A lone tryptophan, set in a run of acidic residues, marks this site on a bacterial TIGR04076 family protein. Beside it lies a strand carrying a pair of leucines.

The target sequence: MRDLKVEVVEVKERCGARHKVGDTFYIRGEGTIEIPAGKRACIFALNSLFPFLTTKQREDELPDDDWIAETELLTCPDPKGVLFKVVPLK

The starting binder, a nanobody of 126 residues: QVQLQESGGGLVQPGSSLRLSCAASGFTFDLFQMHWVRQAPGKGPEWVSIIRDDGSRANYATSVKGRFSISRDNPSKTLYLQMNSLRPEDSAVYYCAREVGVVPSRPHSPRSYDYRGQGTQVTVSS

Predicted structure:
Amino acid sequence: MRDLKVEVVEVKERCGARHKVGDTFYIRGEGTIEIPAGKRACIFALNSLFPFLTTKQREDELPDDDWIAETELLTCPDPKGVLFKVVPLK
Amino acid sequence: QVQLQESGGGLVQPGSSLRLSCAASGFTFDLFQMHWVRQAPGKGPEWVSIIRDDGSRANYATSVKGRFSISRDNPSKTLYLQMNSLRPEDSAVYYCAREVGVVPSRPHSPRSYDYRGQGTQVTVSS
């Protein structure tokens, strides 16, 4: 099971939570999120990502054609909002 | 402005090989998964292949698996498709395309792309 990096890579129009490109947070171990000091994370985006994140941490156990193993880029619930990149660390 | 420009197509005989290139600009190339898509005359677009941002994983349509190989060179912002053992049914305009992102609440939606190039023609005929 691997830690994950979650990074904002694009803001399509605007984000109500004021996310900016480069905003980064981490998924550490089981059920833990690390948000850098002074930063914020949109609770609606996190809620939409959480089912994906727990399985993504185990992507090495998935078939190569599994959609979670294949996927690195996910949108927030607002179609005009934020694009997240989610990748395993080391 | 996002730009993608494909090259390397041509007219070849069955069994031949071609290598397509796609030059990318106007975005941070090494942050995005990339695709190859093809379209034959009178048909809809057909997904061909996907590659991760770092090149560590790739996947292919069943019709090309074992014959085609996708790769990327992030320093030069270039995507490649090596096509071997070409068949007449591979004839199409080939496009490189940038991943639009998966909506987590609808993870099985059809593949979509926010940008593609103008394409390069591949014609395989005897």
């Amino acid at each position: 099971m691997r830690d994950l990096k979650v990074e904002v890579v694009e803001v399509k129009e605007r984000c109500g939570a004021r996310h900016k490109v480069g905003d980064t947070f981490y998924i550490r171990g089981e059920g833990t999120i690390e948000i850098p000091a002074g930063k914020r994370a949109c609770i609606f985006a996190l809620n939409s990502l959480f089912p994906f994140l727990t399985t993504k941490q185990r992507e090495d156990e998935l078939p190569d054609d599994d959609w979670i193993a294949e996927t690195e880029l996910l949108t927030c619930p607002d179609p005009k909002g934020v694009l997240f990149k989610v990748v395993p660390l080391k | 402005q996002v730009q993608l420009q494909e090259s390397g197509g041509g007219l070849v005989q069955p069994g031949s090989s071609l290598r397509l290139s796609c030059a990318a600009s106007g975005f941070t190339f090494d942050l995005f998964q990339m695709h190859w898509v093809r379209q034959a005359p009178g048909k809809g677009p057909e997904w061909v292949s996907i590659i991760r941002d770092d090149g560590s994983r790739a996947n292919y349509a069943t019709s090309v698996k074992g014959r085609f190989s996708i790769s990327r060179d992030n320093p030069s912002k270039t995507l490649y498709l090596q096509m071997n053992s070409l068949r007449p049914e591979d004839s199409a305009v080939y496009y490189c395309a940038r991943e639009v992102g998966v909506v987590p609440s609808r993870p099985h939606s059809p593949r979509s792309y926010d940008y593609r190039g103008q394409g390069t023609q591949v014609t395989v005929s005897s």

All structures and outcomes here are computed predictions, and none comes from an assay. Residues are numbered sequentially along each chain, not by an antibody scheme. Each step makes one change to the running best, initially the starting binder.

## Step 1: serine at 108

What would you expect from serine in place of His108, in the binder's CDR3?

Expect roughly unchanged binding. The histidine rests against the target's Trp67, while the serine cannot be placed with confidence. The histidine's contact seems to add little, and the starting binder remains the running best.

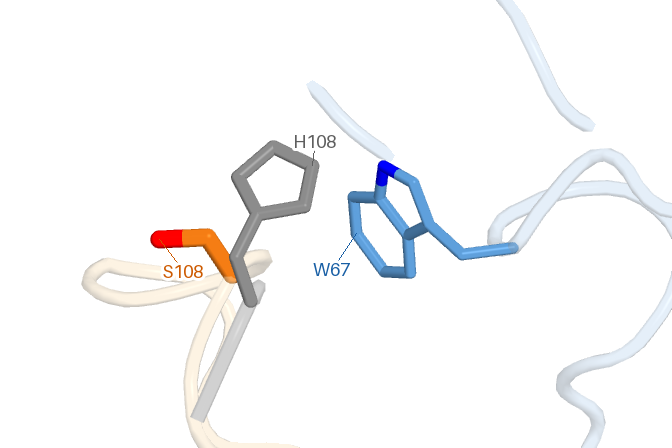
Serine (orange) in place of the binder's His108 (gray), with the target's Trp67 in blue. Each close-up shows one of several predicted models, with close polar atoms joined by dashes; the text counts only contacts that most of the models share.

## Step 2: serine at 53

Good or bad for binding: serine in place of Asp53, in CDR2?

Good, by a large predicted margin, and the change is kept. Aspartate forms a salt bridge with the target's Lys85 but sits close to the like charge of Glu72. Serine hydrogen-bonds to both and retains the backbone bond to Glu72. Elsewhere, binder Asp30 gains a backbone hydrogen bond to Lys85 and binder Gln33 meets target Thr71, though binder Arg52 loses its salt bridge to Glu72. Relief from repulsion probably outweighs the lost charge pairing.

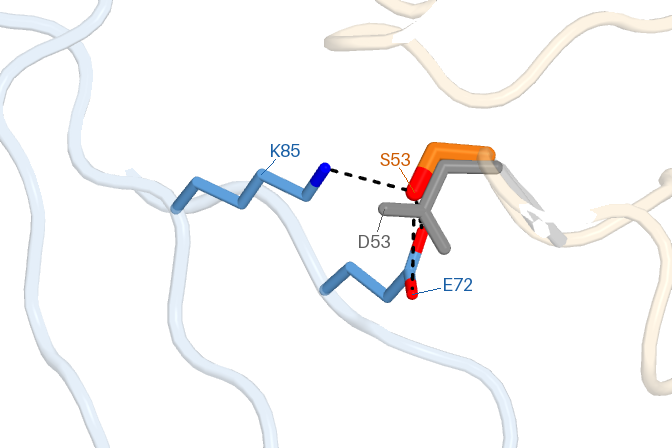
Serine in place of Asp53, with target Glu72 and Lys85.

## Step 3: histidine at 53

Which way does histidine in place of the binder's Ser53 shift affinity?

Downward, the prediction says, so serine stays. Histidine keeps the hydrogen bonds to target Glu72 and presses against Glu72, Lys85 and Val87. However, neither it nor binder Asp30 now hydrogen-bonds to Lys85. This spot appears to suit a small, neutral, polar side chain.

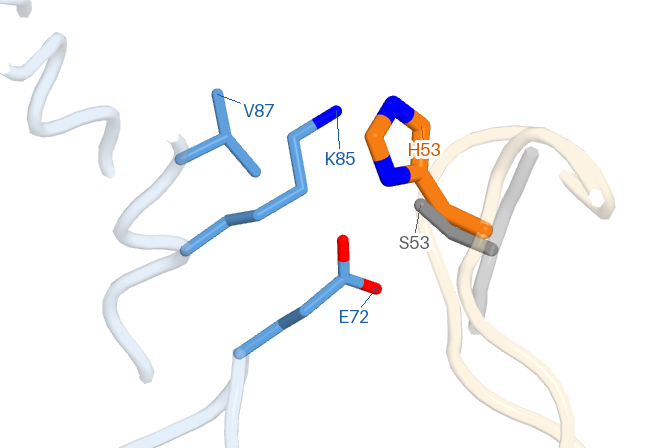
Histidine in place of Ser53, with target Glu72, Lys85 and Val87.

## Step 4: proline at 100

Is binding better with proline in place of Val100, in CDR3, or not?

Better, yes, as modelled, and proline is carried forward. Valine only grazes the target's Lys12, Thr75 and Leu83. Proline's backbone accepts a hydrogen bond from Lys12, and binder Gln33 settles against target Leu73. The rigid ring may hold the loop in a shape that fits.

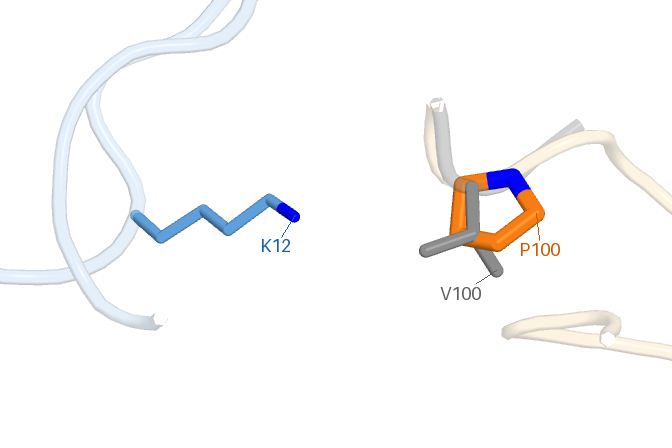
Proline in place of Val100, with target Lys12.

## Step 5: glutamate at 33

Might you tell me whether glutamate in place of Gln33, in CDR1, makes a weaker binder or a stronger one?

A weaker one is predicted, so glutamine stays. Glutamine hydrogen-bonds to the target backbone at Glu70, Glu72 and Leu73. Glutamate loses the Glu70 bond and brings negative charge near Glu72, while binder Arg111 loses its salt bridge to Glu70. A neutral amide, able to donate hydrogen bonds as well as accept them, probably suits this acidic stretch better.

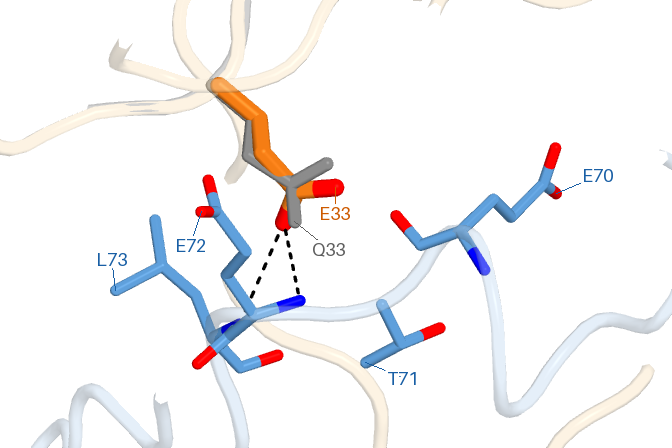
Glutamate in place of Gln33, with target Glu70, Thr71, Glu72 and Leu73.

## Step 6: asparagine at 33

What is your verdict on asparagine in place of the binder's Gln33: a help, a hindrance or neither?

A large predicted hindrance, and it is dropped. Asparagine retains only the bond to the backbone of target Glu70. Binder Phe32 also leaves target Leu83, and binder Ser53 loses its backbone bond to Glu72. The same amide on a shorter side chain apparently cannot span this stretch.

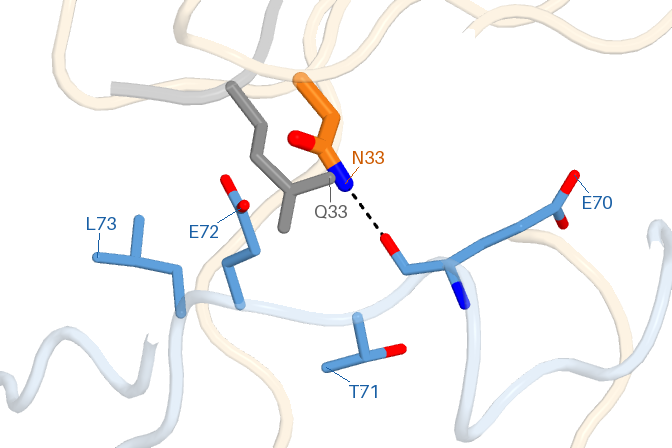
Asparagine in place of Gln33, with target Glu70, Thr71, Glu72 and Leu73.

## Step 7: asparagine at 31

What would you expect from asparagine in place of Leu31, in CDR1?

Expect stronger binding, which makes this the running best. Either side chain lies against the target's Val9, and the only other difference is that binder Asn59 loses touch with target Asp65. The contacts do not explain the gain.

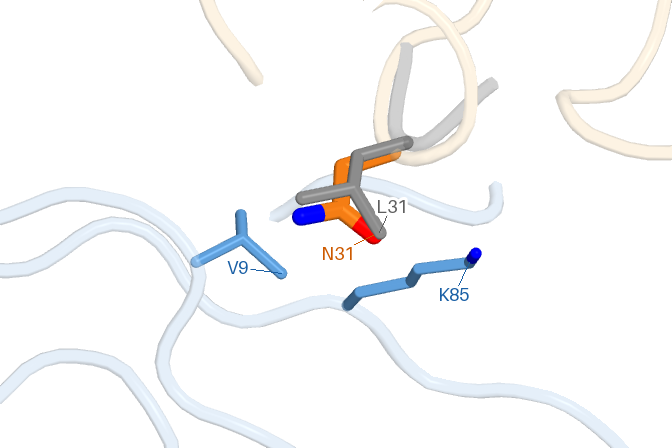
Asparagine in place of Leu31, with target Val9 and Lys85.

## Step 8: tyrosine at 104

Good or bad for binding: tyrosine in place of Pro104, in CDR3?

Bad, by a large computed margin, so proline stays. Proline nestles against the target's Ser48 and Leu74. Tyrosine meets target Pro51 instead, and binder Val102 comes away from Trp67. The aromatic ring is probably too bulky for the space proline fills.

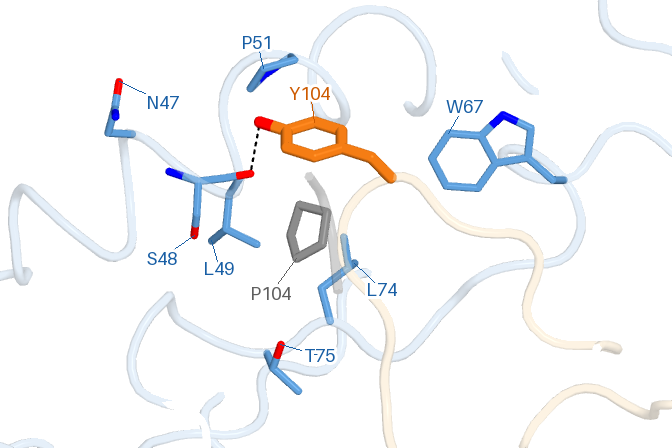
Tyrosine in place of Pro104, with target residues including Ser48, Pro51, Trp67 and Leu74.

## Step 9: asparagine at 99

Which way does asparagine in place of Glu99, in CDR3, shift affinity?

Sharply downward in the prediction, and the change is set aside. Glutamate lies against the target's Leu73, which asparagine hardly reaches. New contacts from binder Asn31 to target Lys85 and from binder Pro110 to target Trp67 do not compensate. Length may matter here, though the charge is lost too.

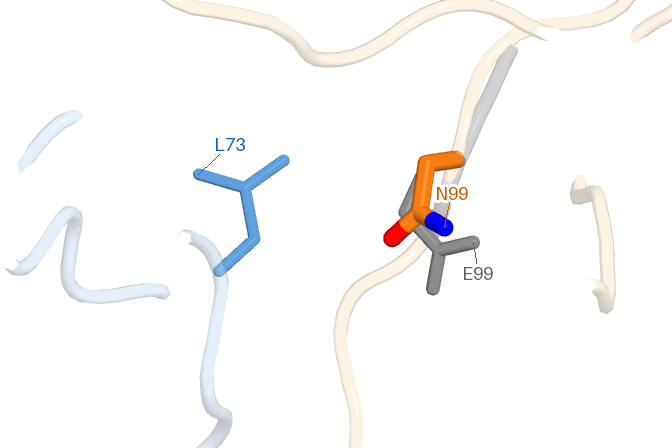
Asparagine in place of Glu99, with target Leu73.

## Step 10: alanine at 101

Is binding better with alanine in place of Gly101, in CDR3, or not?

It is not: predicted binding is far worse, so glycine stays. Glycine just brushes the target's Leu73, Leu74, Thr75 and Leu83. Alanine makes firmer contact with Leu73, but binder Phe32 loses Leu83, and binder Gln33 loses its bonds to the backbone of Glu72 and Leu73. Even a methyl group seems to crowd the interface.

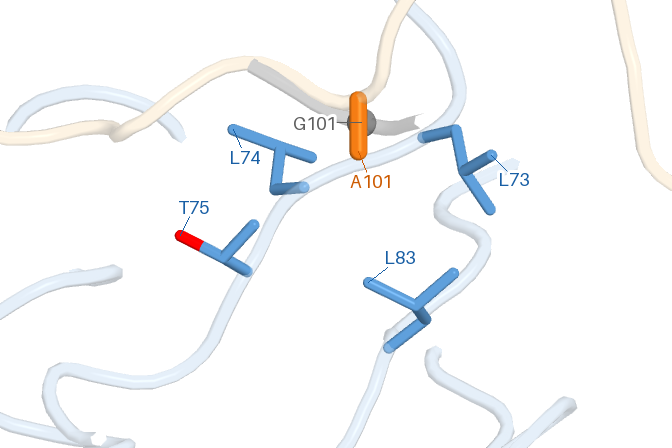
Alanine in place of Gly101, with target Leu73, Leu74, Thr75 and Leu83.

## Step 11: glutamate at 33 again

Now that the binder carries Asn31, might glutamate in place of Gln33 make it weaker or stronger?

Weaker again, as computed, and glutamine remains. As before, the bond to the backbone of target Glu70 disappears, like charges meet at Glu72, and binder Arg111 loses its salt bridge. The penalty holds with either residue tried at binder position 31.

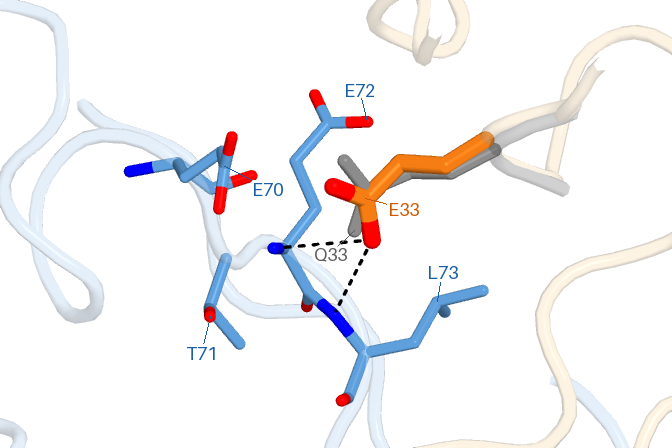
Glutamate in place of Gln33, with target Glu70 through Leu73.

## Step 12: alanine at 102

Could you give a verdict on alanine in place of Val102, in CDR3: a help, a hindrance or neither?

A predicted hindrance, so valine is retained. Both residues pair their backbone with the target's at Leu73 and Thr75, but only valine reaches Trp67 and Thr71. Its branched, nonpolar side chain appears to add something beyond that backbone pairing.

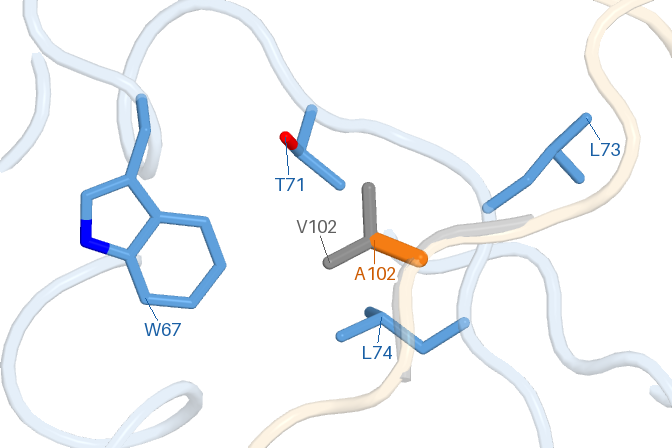
Alanine in place of Val102, with target Trp67, Thr71, Leu73 and Leu74.

## Step 13: methionine at 32

What would you expect from methionine in place of Phe32, in CDR1?

Expect weaker binding, so phenylalanine stays. Both side chains lean on the target's Leu73 and Leu83, leaving the drop unexplained by contacts alone. A rigid ring may fit these leucines more snugly than a flexible chain does.

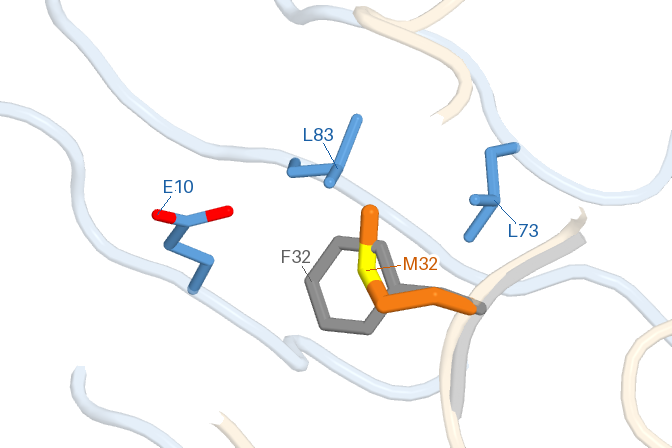
Methionine in place of Phe32, with target Glu10, Leu73 and Leu83.

## Step 14: glutamate at 101

Good or bad for binding: glutamate in place of the binder's Gly101?

Very bad, as modelled, and it is not kept. Where glycine makes only faint contact, glutamate forms a salt bridge with target Lys12 and touches Thr75 and Leu83. Yet binder Phe32 and Gln33 suffer the same losses as with alanine. The new charge pair seems unable to pay for that disruption.

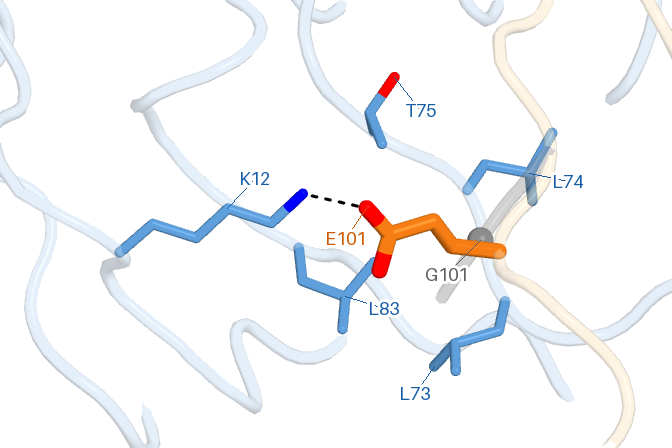
Glutamate in place of Gly101, with target residues including Lys12, Thr75 and Leu83.

## Step 15: lysine at 52

Which way does lysine in place of Arg52, in CDR2, shift affinity?

Neither way: predicted affinity is about the same, and the running best keeps arginine. Lysine gives up the salt bridge to target Glu59, preserves the contacts with Ala69 and Glu72, and adds a bond to the backbone of Glu70. Binder Gln33 loses its bond to Leu73. Gains and losses appear to balance between these long, positive side chains.

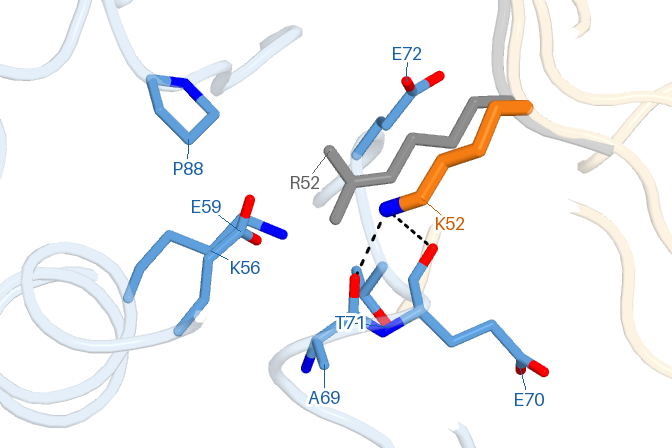
Lysine in place of Arg52, with target residues including Glu59, Ala69, Glu70 and Glu72.

## Step 16: valine at 101

Is binding better with valine in place of the binder's Gly101, or not?

No, it is predicted to be far worse, and glycine remains. Valine presses on target Leu73, Leu74 and Leu83, which glycine merely skims, but binder Phe32 and Gln33 again lose the same contacts. Small, charged and branched side chains all share this effect, suggesting a lack of room or a backbone shape that needs glycine.

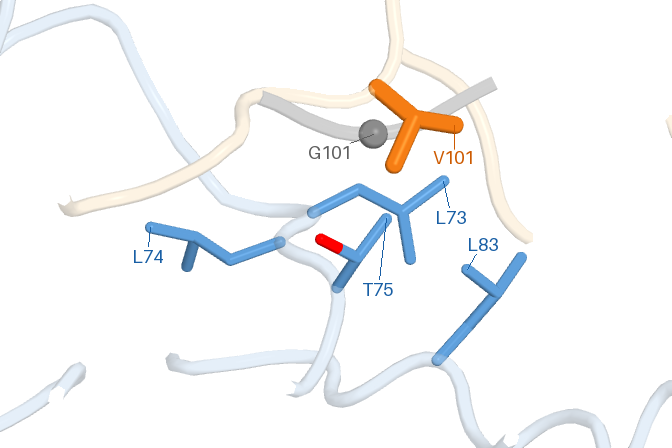
Valine in place of Gly101, with target Leu73, Leu74, Thr75 and Leu83.

## Step 17: phenylalanine at 57

Might you tell me whether phenylalanine in place of Arg57, in CDR2, makes a weaker binder or a stronger one?

A far weaker one is predicted, so arginine stays. Arginine forms salt bridges with the target's Glu59 and Asp64. Phenylalanine only rests against Asp64, and binder Asn59 loses its bond to that residue's backbone. Bulk seems a poor substitute for positive charge at this acidic patch.

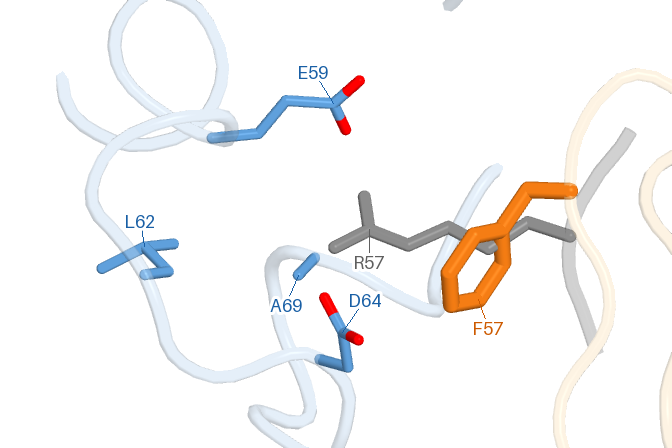
Phenylalanine in place of Arg57, with target Glu59, Leu62, Asp64 and Ala69.

## Step 18: isoleucine at 57

What is your verdict on isoleucine in place of the binder's Arg57: a help, a hindrance or neither?

A large computed hindrance, and it is dropped. Short and nonpolar, isoleucine forfeits arginine's salt bridges and finds no lasting hold on the target. Binder Gln33 also loses its bonds to Glu72 and Leu73, and binder Arg98 its salt bridge to target Glu10. Arginine may therefore help seat the wider interface.

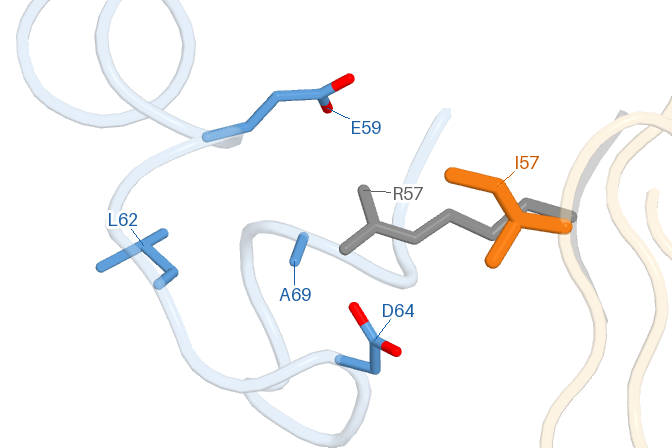
Isoleucine in place of Arg57, with target Glu59, Leu62, Asp64 and Ala69.

## Step 19: aspartate at 57

What would you expect from aspartate in place of the binder's Arg57?

Expect far weaker binding, so arginine remains. Aspartate replaces the salt bridges with no stable contact, and the acidic patch probably repels it. Binder Arg52 regains its salt bridge to Glu72, but binder Gln33 again loses bonds and binder Ile50 leaves target Glu70. Every replacement tried here removes the positive charge, the likely common cause.

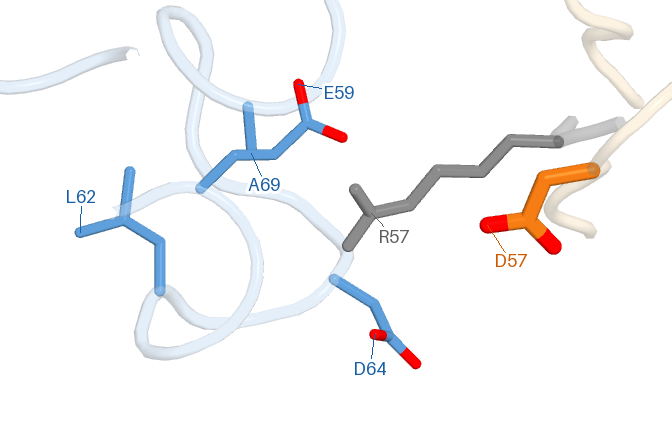
Aspartate in place of Arg57, with target Glu59, Leu62, Asp64 and Ala69.

## The overall best

Which variant ranks highest?

It carries asparagine in place of Leu31, serine in place of Asp53 and proline in place of Val100, and it is predicted to bind far better than the start, with a confidently modelled interface.

Its sequence: QVQLQESGGGLVQPGSSLRLSCAASGFTFDNFQMHWVRQAPGKGPEWVSIIRSDGSRANYATSVKGRFSISRDNPSKTLYLQMNSLRPEDSAVYYCAREPGVVPSRPHSPRSYDYRGQGTQVTVSS

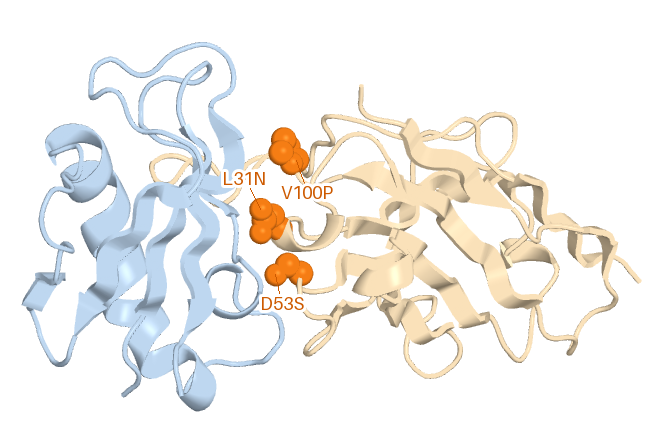
The whole final complex, with the target in pale blue, the binder in pale orange and the side chains that differ from the start as orange spheres.

## What this target wants

What do the predictions favor in a binder?

They favor a close fit along the target's Glu70 to Thr75. On the binder, that means glutamine's long, neutral amide at 33, glycine at 101, and valine at 102, which pairs with the strand while touching target Trp67. Around this core they prefer phenylalanine at 32, glutamate at 99 and proline at 104 against the target's leucines, along with proline at 100 and, for unclear reasons, asparagine at 31.

In CDR2, they favor arginine at 57, facing target Glu59 and Asp64, and a small, neutral serine at 53, between target Glu72 and Lys85. Lysine at binder position 52 and serine at 108 are tolerated.

They argue against negative charge at binder positions 33, 53 and 57, shorter side chains at 33, 99 and 102, and added bulk at 101 and 104. Above all, they favor preserving the fit against the target's strand and the positive charge at 57, since the new contacts gained at their expense never make up the predicted loss.